# Tuning a nanobody against a bacterial stress responsive protein

The target, a bacterial stress responsive protein or one domain of it: MNRRHSMSLPSRLAVLTLLSIALPAGADQAGSGAKTLVLAHDVYFALNDASAEARTKLIAACKKYLSGHEGTVSFAVGTLAGEMSRPVNDRDYDVSLHVYFKDKAAHDTYQEHPRHKQFIAENQANWKKVRVFDSWVETAK

The starting binder, a nanobody: QVQLVESGGGLVQAEGSLRLSCLVSGDGFSKAWLGWYRQAPGKQREFVARISPDGSTLYADSVRGRFTISKDNSKKTLYLQMGSLQPEDTAVYYCRLFDYEIYWGQGTQVTVSS

Folding the sequences together gives this model.
Amino acid sequence: MNRRHSMSLPSRLAVLTLLSIALPAGADQAGSGAKTLVLAHDVYFALNDASAEARTKLIAACKKYLSGHEGTVSFAVGTLAGEMSRPVNDRDYDVSLHVYFKDKAAHDTYQEHPRHKQFIAENQANWKKVRVFDSWVETAK
Amino acid sequence: QVQLVESGGGLVQAEGSLRLSCLVSGDGFSKAWLGWYRQAPGKQREFVARISPDGSTLYADSVRGRFTISKDNSKKTLYLQMGSLQPEDTAVYYCRLFDYEIYWGQGTQVTVSS
């Protein structure tokens, strides 16, 4: 009988990332193509009710509550491109959300923001599975 | 890893009561969004009730006033008190935990006979 183990490792690892990559370097880079690291926060929602109406409602909620946060570099939300069907395509979702932050601090502020909490309160009941991929990505001008 | 185990299901007469429990292993119970869902034969899984980390509750219209969701942080246990049960409440009931990831229990059968 296995009991009580701290298996919520993702949360601890997310906190630790703040110290490991505290300073995206980018301000001193010269010329075109200079790299700037931003935090790509990519979220894939699979829904219990995956109807077109439900997808539209979630997309609208993402725009309403999750766009416009301080420190956001880009924001995109949409649906599975169902025609993209190679075996390597992961198609186990209905809505994707892509929020890129200038640094981890901006992401952490977003995550604790009252609007983000309201987004969860209003929408989480229809979520069958949520996958989150956080990456340090290079951007080009 | 978080694991959820439901118990308390069974066969009950209409107008009867049941209390479901969901024992959660792992840390983070008190910070999680916790809920009950159900799936009747041939139907989609549907929302029943949820309780937020701060204790606020939400119920599906079909169960409001008959069901009560609650939790005990010290026992890491989520409850669903079901009263005035009707045959249409017959379903497999699942507990669910959200804390950045979504975890489901195995389900417990509730059968309400007329």
């Amino acid at each position: 009988m296995n009991r009580r183990h701290s298996m919520s490792l993702p949360s601890r690892l997310a906190v630790l990332t703040l110290l490991s990559i505290a300073l995206p370097a980018g301000a001193d880079q010269a010329g075109s193509g200079a790299k700037t690291l931003v935090l790509a926060h990519d979220v894939y929602f699979a829904l219990n009710d995956a109807s077109a109406e439900a997808r539209t409602k979630l997309i609208a909620a993402c725009k309403k509550y999750l766009s416009g946060h301080e420190g956001t570099v880009s924001f995109a939300v949409g649906t599975l491109a169902g025609e993209m069907s190679r075996p390597v395509n992961d198609r186990d979702y209905d809505v994707s959300l892509h929020v890129y932050f200038k640094d981890k601090a901006a992401h952490d502020t977003y995550q604790e923001h009252p609007r983000h909490k309201q987004f969860i309160a209003e929408n989480q009941a229809n979520w069958k599975k949520v996958r989150v991929f956080d990456s340090w990505v290079e951007t080009a001008k | 890893q978080v694991q959820l185990v439901e118990s308390g299901g069974g066969l009950v007469q209409a107008e009867g009561s049941l209390r479901l429990s969901c024992l959660v292993s792992g840390d983070g119970f008190s910070k999680a969004w916790l809920g009950w869902y159900r799936q009747a034969p041939g139907k989609q899984r549907e929302f029943v009730a949820r309780i937020s980390p701060d204790g606020s509750t939400l119920y599906a219209d079909s169960v409001r006033g008959r069901f009560t969701i609650s939790k005990d942080n010290s026992k890491k246990t989520l409850y669903l008190q079901m009263g005035s049960l009707q045959p249409e409440d017959t379903a497999v009931y699942y507990c669910r935990l959200f804390d950045y990831e979504i975890y489901w229990g195995q389900g417990t059968q509730v059968t309400v006979s007329s």

The site centres on target residues Ile120, Ala121, Gln124 and Ala125, which are helical, Trp127 in a loop, and a strand from Lys128 to Val130. Numbering runs sequentially along each chain, with no antibody scheme. Every structure and outcome here is computed, not measured.

Each step is compared with the parent sequence, the best design so far. Substitutions are always in the binder, and the residues they contact belong to the target.

## 1. Arg96→Lys and Tyr100→Leu

In CDR3, Arg96 hydrogen-bonds to Gln124 and to the backbones of Gln124 and Trp127, while Tyr100 rests on Gln111 and hydrogen-bonds to it. How would you rate this pair for predicted binding?

Result: Harmful, most likely. The variant has no reliable placement on the target. Lysine keeps the charge but may not reproduce arginine's spread of hydrogen bonds, and leucine has no hydroxyl. Either could be responsible.

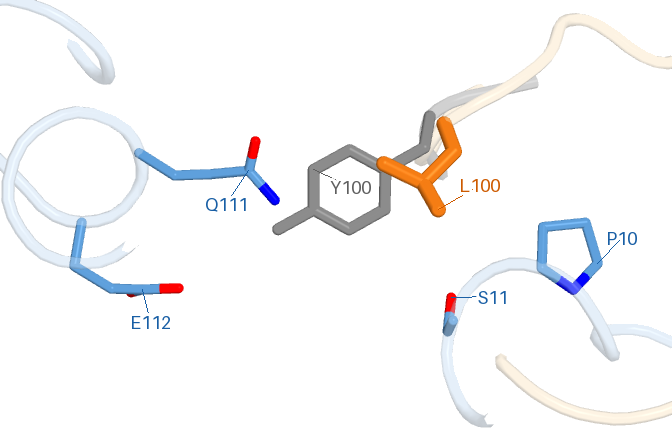
Tyr100→Leu on the parent's pose, near Gln111 and Glu112, with the old side chain gray, the new one orange and target residues blue. In every panel, a dashed line is a polar contact in that particular model; the text counts only contacts that most of the models share.

## 2. Trp33→Tyr

Trp33, in CDR1, lies against Ile120 and Ala121. Does tyrosine raise, lower or preserve predicted binding?

Result: It raises it, and Tyr33 joins the parent sequence. The new ring keeps those contacts and adds Gln124, perhaps because it fits this stretch of helix more easily.

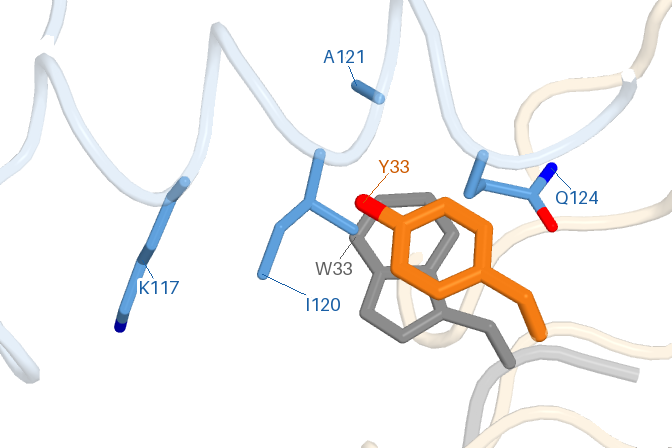
Trp33→Tyr beside Ile120, Ala121 and Gln124.

## 3. Tyr33→Trp and Ile102→Ser

Tyr33 touches Ile120, Ala121 and Gln124, and Ile102, in CDR3, packs against Trp127 and Lys129. True or false: this pair would boost predicted affinity.

Result: False; predicted affinity falls sharply, and the binding position becomes uncertain. The starting design docks with Trp33 and differs from this variant only at 102, which points to serine. It is probably too small and polar to cover Trp127.

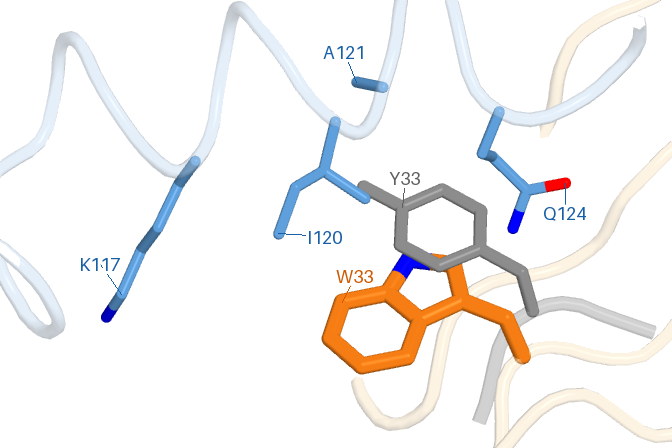
Tyr33→Trp beside Ile120, Ala121 and Gln124.

## 4. Ile102→Leu

Here the isoleucine against Trp127 and Lys129 becomes its isomer. Is the prediction a gain, a loss or a wash?

Result: A large loss, with no convincing complex. Leucine is similarly hydrophobic but branches farther from the backbone, so isoleucine's shape seems to matter.

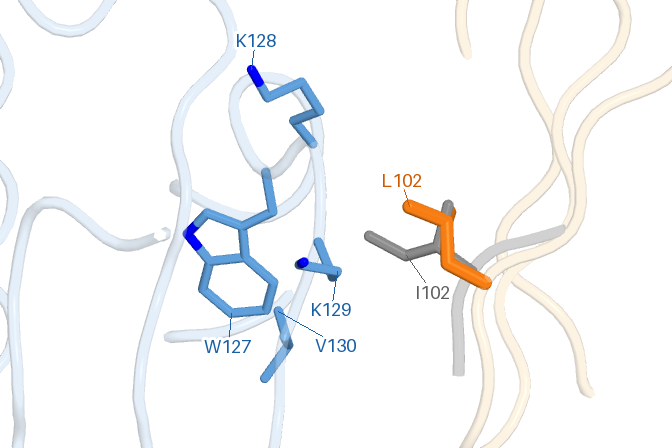
Ile102→Leu on the parent's pose, near Trp127, Lys128 and Lys129.

## 5. Arg96→Thr and Tyr100→His

Arg96 bonds to Gln124 and the Trp127 backbone, and in the current parent Tyr100 leans on Ile120. How do these substitutions rate for predicted binding?

Result: Very harmful, most likely. No dependable pose emerges. Threonine is probably too short to reach arginine's partners, though histidine's share in the loss cannot be separated.

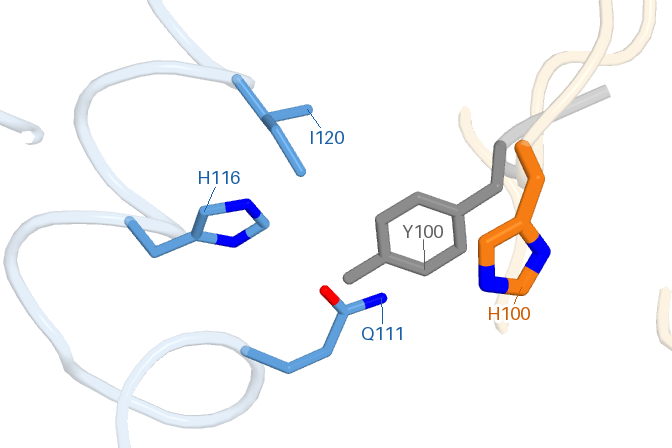
Tyr100→His on the parent's pose, near Gln111, His116 and Ile120.

## 6. Phe98→Tyr

Phe98, in CDR3, nestles against Ile120, Gln124 and Trp127. Does adding a hydroxyl raise, lower or preserve computed binding?

Result: It lowers it greatly, leaving the binder without a settled position. The ring may occupy a snug, largely nonpolar space where a hydroxyl finds neither room nor a partner.

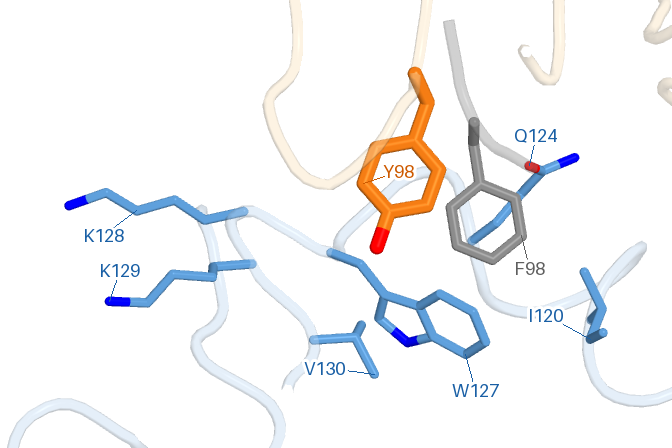
Phe98→Tyr among Ile120, Gln124, Trp127 and Val130.

## 7. Arg50→Phe and Phe98→Trp

Arg50, in CDR2, hydrogen-bonds to the Ala121 backbone, and Phe98 meets Ile120, Gln124 and Trp127. True or false: these bulky aromatics would boost modelled affinity.

Result: False; modelled affinity drops steeply, and the docking is unreliable. Tryptophan may overfill the space at 98, which would agree with step 6, but Phe50 could also contribute.

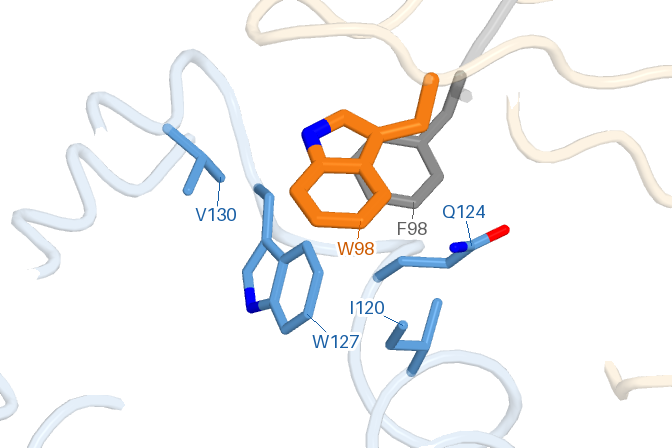
Phe98→Trp among Ile120, Gln124, Trp127 and Val130.

## 8. Arg50→Lys and Arg96→Ser

Both arginines bond to the target's backbone, Arg50 at Ala121 and Arg96 at Gln124 and Trp127. Is the expected outcome a gain, a loss or a wash?

Result: A heavy loss, with no trustworthy arrangement of the chains. Serine's short reach at 96 is a plausible cause, although it is not tested apart from Lys50.

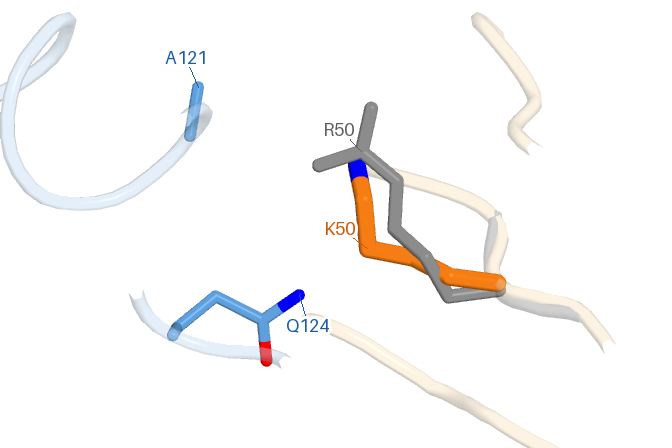
Arg50→Lys on the parent's pose, near Ala121 and Gln124.

## 9. Tyr33→Lys and Tyr100→Phe

Both tyrosines touch Ile120, and Tyr33 also covers Ala121 and Gln124. How would you rate the pair's predicted effect on binding?

Result: Strongly harmful, most likely. The binder cannot be placed with confidence. Putting a flexible, charged chain on the nonpolar Ile120 and Ala121 looks more disruptive than removing a hydroxyl at 100, but neither substitution is isolated.

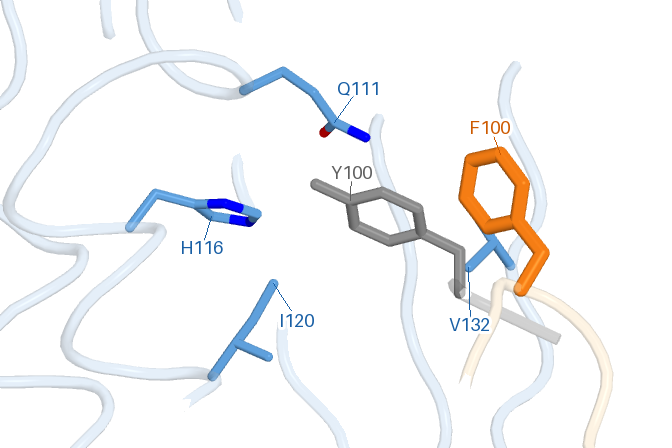
Tyr100→Phe on the parent's pose, near Gln111, His116 and Ile120.

## 10. Arg50→Tyr and Ile102→Met

Arg50 bonds to the Ala121 backbone, while Ile102 sits against Trp127 and Lys129. Do these substitutions raise, lower or preserve predicted binding?

Result: They lower it markedly, and no clear pose remains. Unbranched methionine may lack the shape that position 102 appears to need. A ring at 50 could add to the damage.

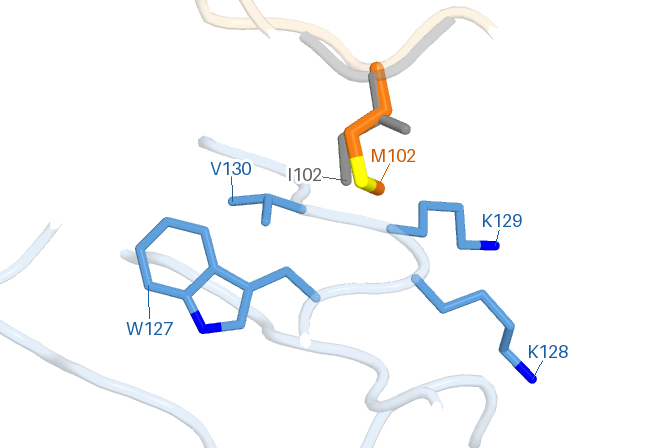
Ile102→Met on the parent's pose, near Trp127, Lys128 and Lys129.

## 11. Gly28→Leu and Ser56→Asp

Neither Gly28 in CDR1 nor Ser56 in CDR2 has a lasting contact with the target. True or false: replacing them would boost computed affinity.

Result: False; computed affinity stays about level, and the parent sequence is retained. The new side chains do not engage the target either, which probably explains the lack of effect.

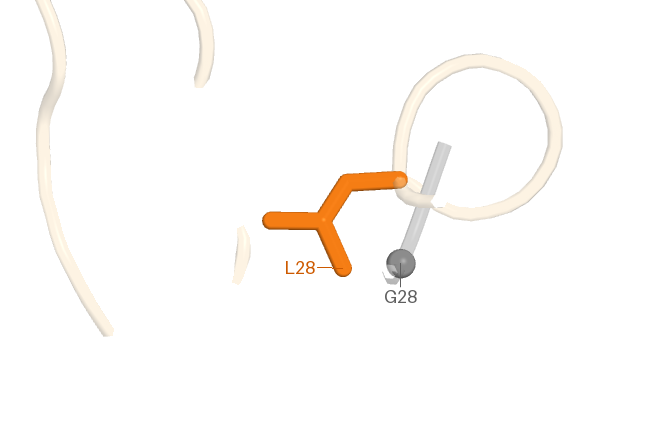
Gly28→Leu, with no target residue close enough to draw.

## 12. Arg50→Gly and Leu58→Lys

In CDR2, Arg50 has its hydrogen bond to the Ala121 backbone, and Leu58 makes no consistent contact. Is the prediction a gain, a loss or a wash?

Result: A large gain, and both substitutions enter the parent sequence. Neither new residue holds on to the target, so the contacts do not explain it. Removing a long side chain at 50 might ease crowding by the helix, but Lys58 may matter just as much. The bond from Arg50 is evidently dispensable in this design.

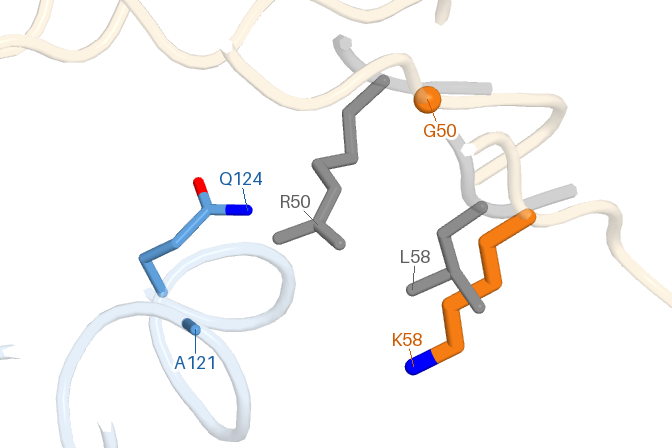
Arg50→Gly and Leu58→Lys, with target residues Ala121 and Gln124.

## 13. Tyr33→Trp

In the parent carrying Gly50 and Lys58, Tyr33 still lies on Ile120, Ala121 and Gln124. How does tryptophan rate for predicted binding here?

Result: Neutral, most likely, so Tyr33 stays. Tryptophan touches Ala121 and Gln124 but loses Ile120. Tyrosine's advantage in step 2 seems to depend on its surroundings, and the space left by Arg50 may help accommodate the larger ring.

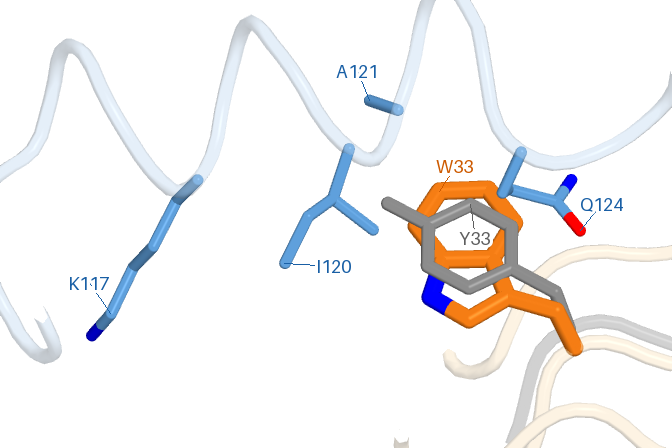
Tyr33→Trp beside Ile120, Ala121 and Gln124.

## 14. Asp99→Leu and Tyr100→Glu

In CDR3, Asp99 has no persistent target contact, while Tyr100 rests on Ile120. Does this pair raise, lower or preserve modelled binding?

Result: It raises it, and both substitutions are carried forward. Neither Leu99 nor Glu100 keeps a regular contact, so the interface offers no direct explanation. Shifting the negative charge along the loop may favor a useful conformation. Since this design does without Tyr100, suspicion in steps 1, 5 and 9 falls more on the accompanying substitutions.

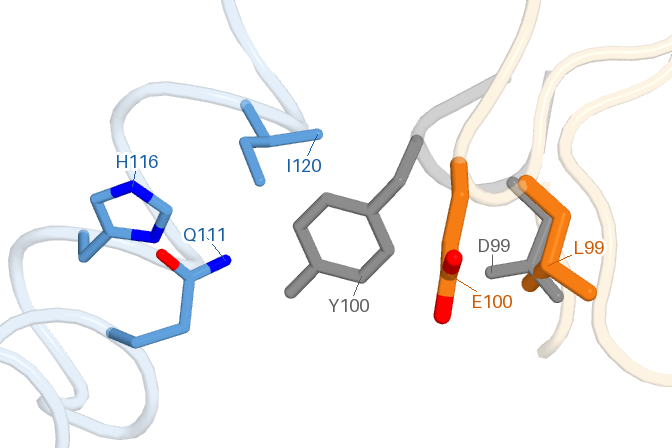
Asp99→Leu and Tyr100→Glu, with target residues Gln111, His116 and Ile120.

## 15. Arg96→Pro

Arg96 still bonds to Gln124 and to the backbones of Gln124 and Trp127. True or false: proline would boost predicted affinity.

Result: False; predicted affinity falls a long way, and no credible pose is found. Proline cannot donate those hydrogen bonds and may also distort the base of CDR3.

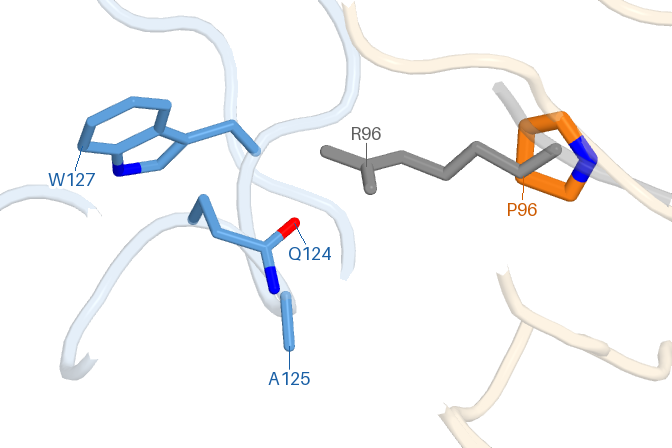
Arg96→Pro on the parent's pose, near Gln124, Ala125 and Trp127.

## What this target wants from a binder

The best design comes from step 14 and carries Trp33→Tyr, Arg50→Gly, Leu58→Lys, Asp99→Leu and Tyr100→Glu. It is predicted to bind far better than the starting nanobody, with moderate confidence in the modelled interface.

Its sequence: QVQLVESGGGLVQAEGSLRLSCLVSGDGFSKAYLGWYRQAPGKQREFVAGISPDGSTKYADSVRGRFTISKDNSKKTLYLQMGSLQPEDTAVYYCRLFLEEIYWGQGTQVTVSS

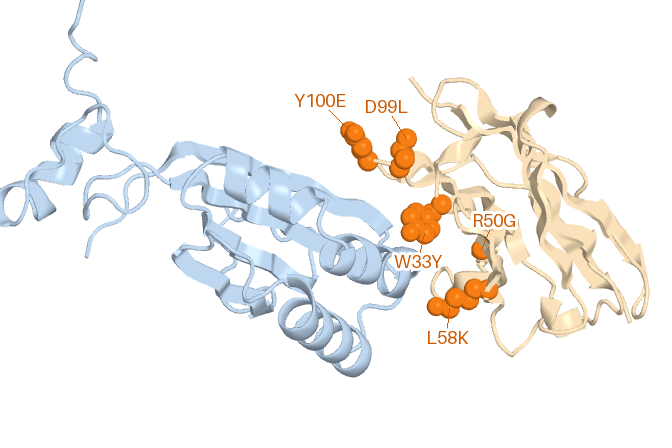
The whole final complex, with the target pale blue, the binder pale orange and side chains that differ from the start as orange spheres.

The predictions favor a core of three CDR3 residues. Arg96 reaches the target's backbone at Gln124 and Trp127, Phe98 sets a plain aromatic ring against the same residues, and Ile102 fits its branched hydrophobic chain against Trp127, Lys128 and Lys129. In CDR1, position 33 suits an aromatic ring over the target's helix, with tyrosine matching or beating tryptophan.

The binder's framework completes the interface, though these positions are never varied. Tyr37 and Phe47 cover the target's Ala125, with Tyr37 also bonding to its backbone, and Trp104 packs against the target's Lys128 and bonds to its backbone.

The predictions argue against replacing Arg96, enlarging Phe98 or reshaping Ile102, even with close chemical relatives, and probably against lysine at 33. They favor Gly50 with Lys58 and Leu99 with Glu100, each supported only as a pair and neither through a steady contact with the target.